# A nanobody against the helical face of an ABM domain

The target is an ABM domain-containing protein from Pseudomonadota. Its site is mostly helical, with nonpolar side chains interspersed among charged ones.

Target sequence: MYIVIFKATIKQLDATYSEMAQKLRNKALSQFNCVKFEACSENGFEIALSYWNSLEDIKQWQRDAEHLVAQRLGKEKWYQDFSVEICKVERAYSSQNGL

Starting nanobody (VHH): QVQLQESGGGLVQAGGSLRLSCAASGSTSGILLMDWDRQAPGKQRELVATISRSGYAWYADSVKGRFTISRDNAKNTVYLQMNSLKPEDTAVYYCNAVVEIELGITEDYWGQGTQVTVSS

The predicted pose of the binder on its target:
């Protein structure tokens, strides 16, 4: 299991941002084998977590044309700065499994 | 290295059309996107349109329905067809190539710009 951690400081959002973000989330889940996608924001800082079973799926997602265009828009308009980290999950448990 | 050669700018009357071209040369296999940006006098540069290698395109709201970005992959050339031009489209238009140097890491390469002037 891999987690892609996206973090960004917001500069300015426009009417396109929410539509594109939702569309890309749905695309990752439906077409690129993303297992789970979670996001939150606070005080102009955003974190998005996506969960993946393979690095190859992440690679194909990173090269998706619509995703590339959104990254360009983020760099030019939406974000002051951003970072991406790709992490391997060493251990996981949850309360839902009676743990 | 990527080098960009722009052409097709000029003076045109409002309602007219122009077609900009940008030919890429050098190490072009890493190009992910090609863009047209513009900068009007006294204003910040703005992204006008972008196109991916597969032909997926995006347009700024101010040009939607009037401008079309396209590419010829065999010639490594991107075009901007500008129709129904308005005086507010007057700007220097810049070509940009977004090049992947590592997975997830890119560099920008810029042309010199071409002037588009739309008279009323």
């Amino acid at each position: 299991m891999y987690i892609v951690i996206f973090k960004a400081t917001i500069k300015q959002l426009d009417a396109t941002y929410s539509e594109m973000a939702q569309k890309l989330r749905n695309k990752a889940l439906s077409q690129f084998n993303c297992v789970k996608f979670e996001a939150c924001s606070e005080n102009g800082f955003e974190i998005a977590l996506s969960y993946w079973n393979s690095l190859e799926d992440i690679k194909q997602w990173q090269r998706d044309a619509e995703h590339l265009v959104a990254q360009r828009l983020g760099k030019e308009k939406w974000y002051q700065d951003f970072s991406v980290e790709i992490c391997k999950v060493e251990r996981a448990y949850s309360s839902q499994n009676g743990l | 290295q990527v080098q960009l050669q722009e052409s097709g700018g000029g003076l045109v009357q409002a309602g007219g059309s122009l077609r900009l071209s940008c030919a890429a040369s050098g190490s072009t296999s890493g190009i992910l996107l090609m863009d047209w940006d513009r900068q009007a006098p006294g204003k910040q540069r703005e992204l006008v349109a972008t196109i991916s290698r597969s032909g997926y395109a995006w347009y700024a709201d101010s040009v939607k329905g009037r401008f079309t970005i396209s590419r010829d992959n065999a010639k490594n050339t991107v075009y901007l067809q500008m129709n129904s031009l308005k005086p507010e489209d007057t700007a220097v238009y810049y070509c940009n190539a977004v090049v992947e140097i590592e997975l997830g890491i890119t560099e920008d390469y810029w042309g010199q710009g071409t002037q588009v002037t739309v008279s009323s």

Residues are numbered sequentially along each chain, not by an antibody scheme. All structures and binding effects were computed by a model, and none was measured. Each design was built from, and compared with, the best so far, called the template.

At the outset, the nanobody's CDR1 lay against target L68, V69 and R72, and its CDR2 covered A65, E66, V69 and L73. CDR3 reached target K59, R63 and R72, while the framework met E76.

## The CDR loops along the A65–R72 helix

The first design combined the nanobody swaps S52→A and E107→R, and was predicted to be advantageous. In CDR2, alanine rested on target A65 as serine had, and losing a hydroxyl may suit that nonpolar neighbor. Position 107 in CDR3 made no lasting contact with either charge, so the contacts did not single out a cause. Both swaps entered the template.

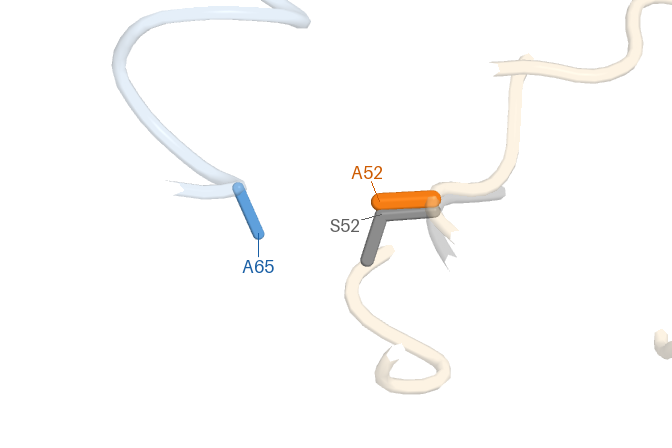
S52→A beside target A65, with the old side chain in gray, the new one in orange and target residues in blue. The close-ups each come from a single predicted structure, whose polar contacts are dashed; the text goes by what most predictions agree on, which may be fewer bonds.

A52→M, Y56→P and E100→D together scored far below the template. The model could not place this binder reliably. Y56 had covered target A65, E66 and V69 and hydrogen-bonded to E66, while E100 had formed a salt bridge with R63. Proline cannot supply that ring or hydroxyl, aspartate has less reach, and methionine may have crowded A65.

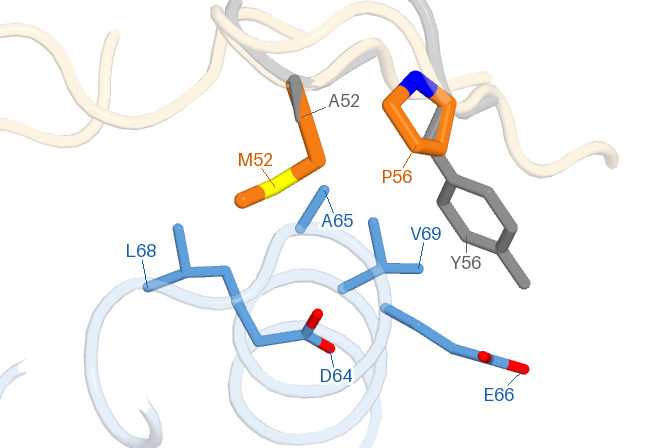
Y56→P and A52→M laid onto the earlier pose, near target A65, E66, L68 and V69.

Pairing L33→Y with D108→N was computed to be strongly unfavorable, and left the pose uncertain. L33 had nestled among target L68, V69 and R72, where a rigid ring might fit poorly. Asparagine also removed the charge that had paired D108 with target R72 and K75.

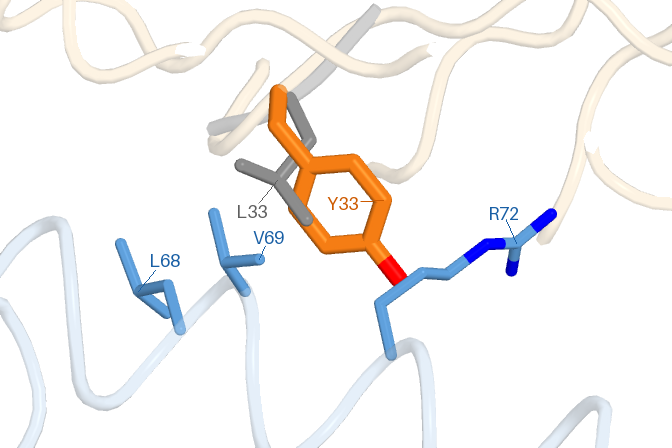
L33→Y laid onto the earlier pose, with target L68, V69 and R72.

With L33→Y, Y56→I and E100→V, the nanobody was predicted to bind far more weakly. Again no dependable pose emerged. The swaps altered both residues flanking target V69 and removed the acid facing R63, so the blame could not be assigned.

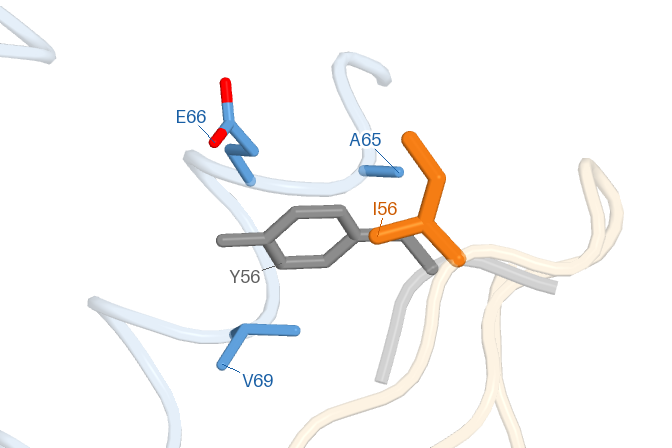
Y56→I beside target A65, E66 and V69.

## Around target R72, K75 and E76

A design carrying A52→V, N96→I and D108→R underperformed in silico. Valine reached target L68 as well as A65, but isoleucine gave up N96's hydrogen bond to R72. R108 put a positive charge beside target R72 and K75, probably turning attraction into repulsion. New framework contacts from D37 and L47 evidently did not compensate.

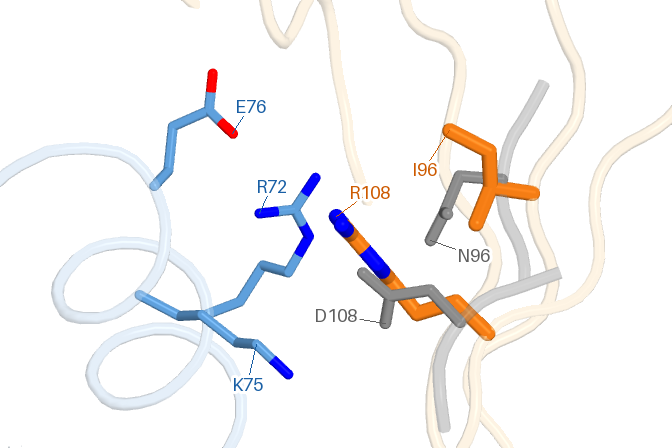
D108→R and N96→I near target R72, K75 and E76.

The CDR2 swaps S54→N and W58→Y were predicted to be tolerated, scoring about level with the template, which was kept. Position 54 still only grazed target A65. Tyrosine preserved tryptophan's packing on V69 and L73 and added a hydrogen bond to K77. Binder D37 gained a salt bridge to R72, but the Y56–E66 and N96–R72 hydrogen bonds disappeared, so gains and losses may have canceled.

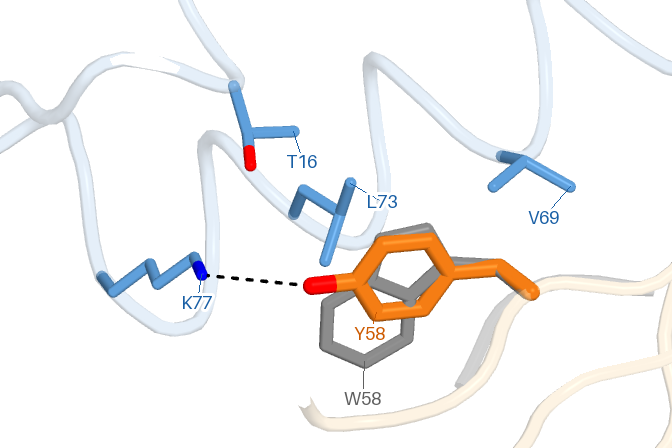
W58→Y among target V69, L73 and K77.

S54→N, this time with I105→P and T106→N in CDR3, scored above the template. The swapped residues did little directly: N54 brushed target A65, N106 brushed L68, and P105 had no steady partner. The same two hydrogen bonds were lost and D37 again paired with R72, but now framework L47 also packed against R72 and made a backbone hydrogen bond to E76. Proline may have helped by restraining the loop, though it was not tested alone. This design became the template.

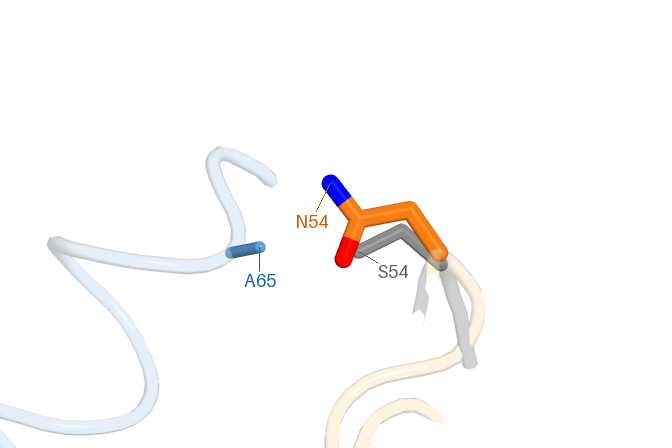
S54→N next to target A65.

The combination of L33→G, N54→D and D108→L was predicted to be damaging. Glycine abandoned L33's packing on target L68 and R72, while D54 remained at the fringe of A65. L108 leaned on R72 but could not keep the salt bridge to K75. Binder Y56 also slipped off V69, suggesting looser coverage of the helix.

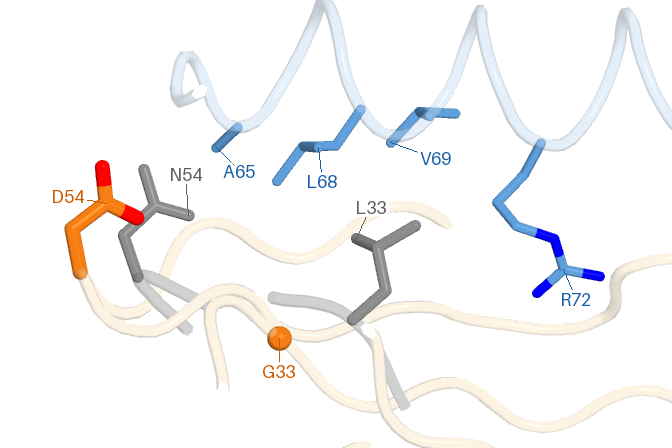
L33→G and N54→D with target A65, L68, V69 and R72.

## The patch at target A65, E66 and V69

Y56→F with G104→F was computed to be unfavorable. F56 covered the same target residues as tyrosine, F104 in CDR3 found no stable partner, and binder L47 lost its backbone bond to E76. The contacts explained little here. The missing hydroxyl or the loss of a flexible glycine could have mattered.

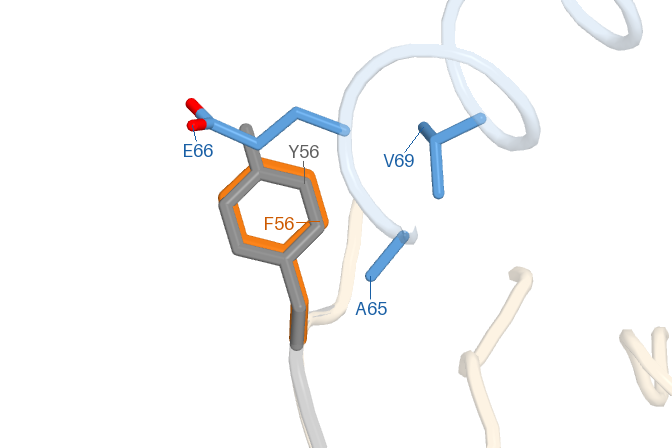
Y56→F against target A65, E66 and V69.

Predicted binding fell sharply with L33→F and Y56→H, and the model settled on no trustworthy pose. Phenylalanine may have been too bulky for leucine's place by target L68 and R72. Histidine offered a smaller, more polar ring to the patch that Y56 had covered.

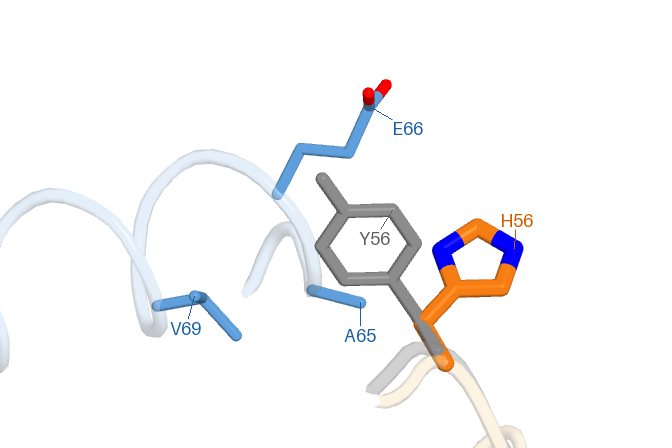
Y56→H laid onto the earlier pose, beside target A65, E66 and V69.

Next came Y56→D, N106→S and D108→G, which scored far below the template. The binder shifted, and none of the new residues held a steady contact. Y56's packing, N106's light touch on target L68 and D108's salt bridge to K75 all vanished. Aspartate was probably a poor match for a patch containing nonpolar V69 and acidic E66.

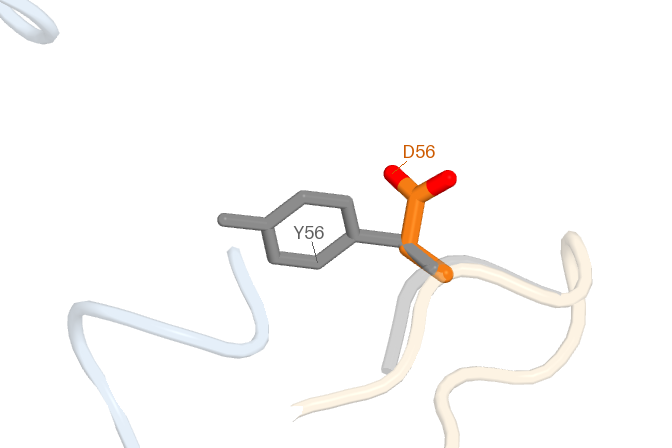
Y56→D, with the old binder laid onto the new pose and no target residue close enough to draw.

## Target L68 and the neighboring K59–R63 stretch

L32→G, N54→T and N106→T outperformed the template in silico. In CDR1, glycine kept only a trace of leucine's contact with target L68, while binder E100 now packed there, giving up its salt bridge to R63. T54 rested properly on A65, and T106 skimmed L68 and K75. Binder L33 regained V69, and E102 packed on K59. Trimming position 32 may have let its neighbors settle closer. All three swaps were carried into the template.

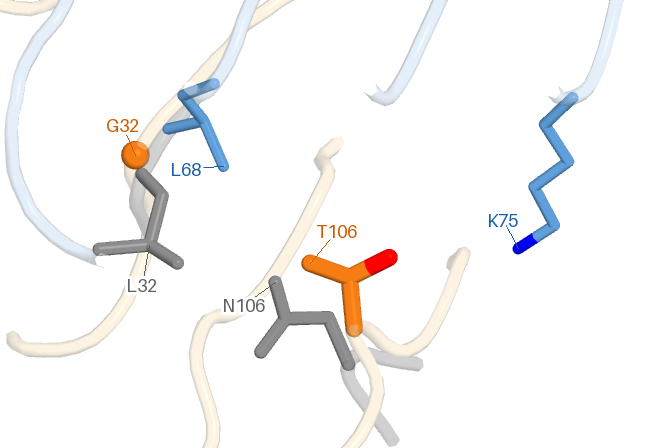
N106→T and L32→G near target L68 and K75.

L33→T plus L103→F was predicted to be severely damaging. The shorter threonine held target L68 but lost V69 and R72. In CDR3, L103 had packed among target L55, I58, K59 and I86, with a backbone hydrogen bond to Q62. Phenylalanine kept those neighbors but lost that bond, perhaps because its bulk displaced the loop. The salt bridge from binder E102 to R63 went too.

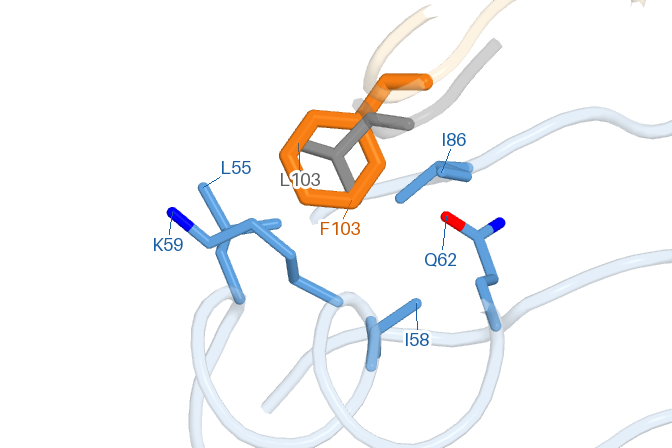
L103→F among target L55, I58, K59, Q62 and I86.

The design with G32→L and Y56→F underperformed by a wide margin in silico. Leucine restored packing on target L68, and binder E100 rejoined R63. However, F56 no longer reached V69, and L33 lost both V69 and R72. Added contact at the edge seemed to come at the expense of the center.

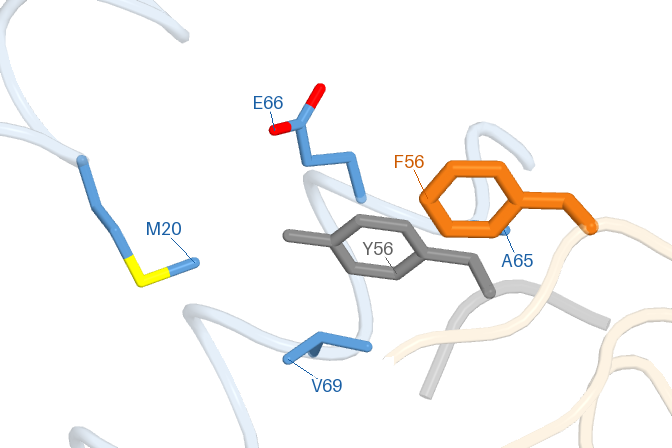
Y56→F with target M20, A65, E66 and V69.

G30→S, G32→Y and P105→I were computed to be highly unfavorable. Y32 lay against target R63 and L68, while positions 30 and 105 stayed clear of the target. Binder N96 and V98 returned to R72, but D37 and L47 let go of it, and L47's bond to E76 broke. Either the larger residue at 32 or the loss of proline might have unseated the framework.

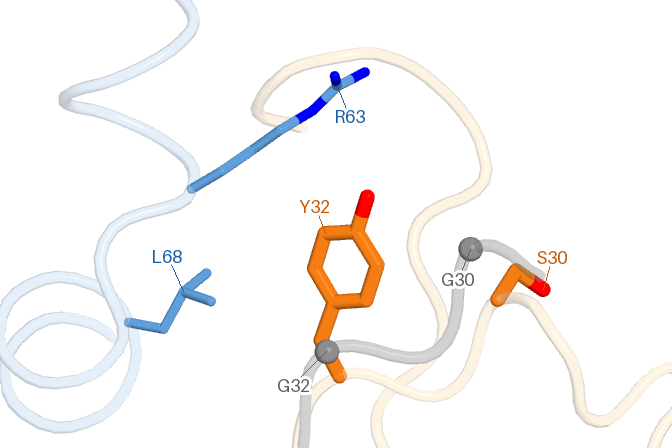
G32→Y and G30→S near target R63 and L68.

A design with G32→E, L33→M and Y56→F was predicted to bind much more weakly. E32 touched target R63 without forming a salt bridge. M33 retained only L68, and both F56 and binder T50 came away from V69. A new hydrogen bond from T106 to K75 apparently could not offset the thinner packing.

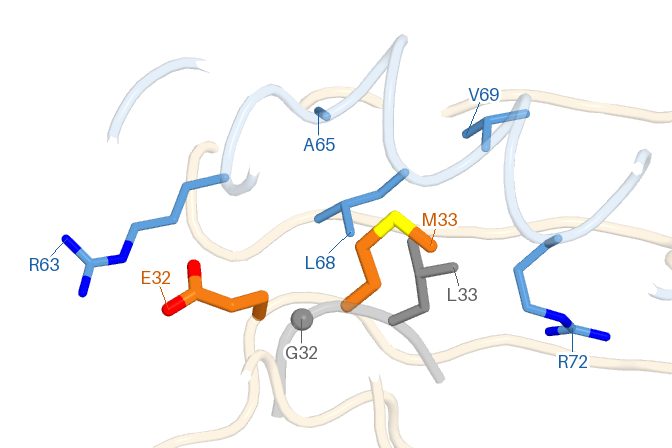
L33→M and G32→E beside target R63, A65, L68, V69 and R72.

## What this target wants

The best design was the template formed by L32→G, N54→T and N106→T. It scored far above the starting nanobody, with a confidently modeled interface. Its net swaps were L32→G, S52→A, S54→T, I105→P and E107→R.

Final sequence: QVQLQESGGGLVQAGGSLRLSCAASGSTSGIGLMDWDRQAPGKQRELVATIARTGYAWYADSVKGRFTISRDNAKNTVYLQMNSLKPEDTAVYYCNAVVEIELGPTRDYWGQGTQVTVSS

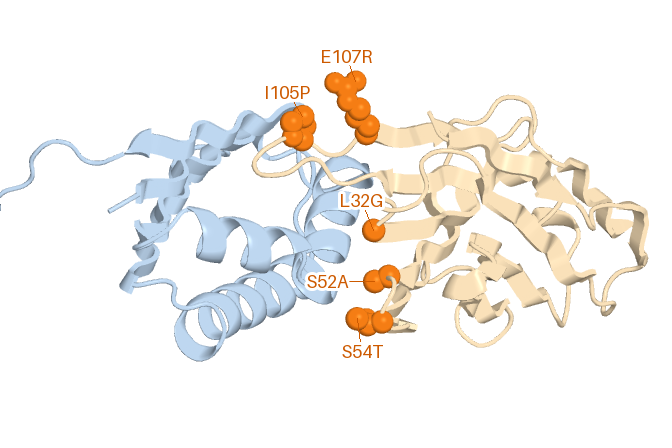
The whole final complex, with the target in pale blue, the binder in pale orange and side chains that differ from the start as orange spheres.

The predictions favored close nonpolar coverage of the target's A65–L73 helix. That meant leucine at binder position 33 against L68, V69 and R72, tyrosine at 56 over A65, E66 and V69, and tryptophan or possibly tyrosine at 58 against V69 and L73. Small A52 and T54 suited target A65, and the best design left room beside L68 with G32. Binder L103 filled the separate patch at L55, I58, K59 and I86.

Around that packing, the model favored complementary charges: binder D35 and D37 with target R72, D108 with K75, E102 with R63, and R45 with E76. Framework L47 added packing and a backbone bond to E76.

The predictions argued against replacing binder L33 or Y56, removing the acid at 108, or adding bulk at 32 or 103. Because swaps always came in groups, these preferences remain inferences, best supported at 33, 56 and 108, where varied replacements all appeared in designs that scored below their templates.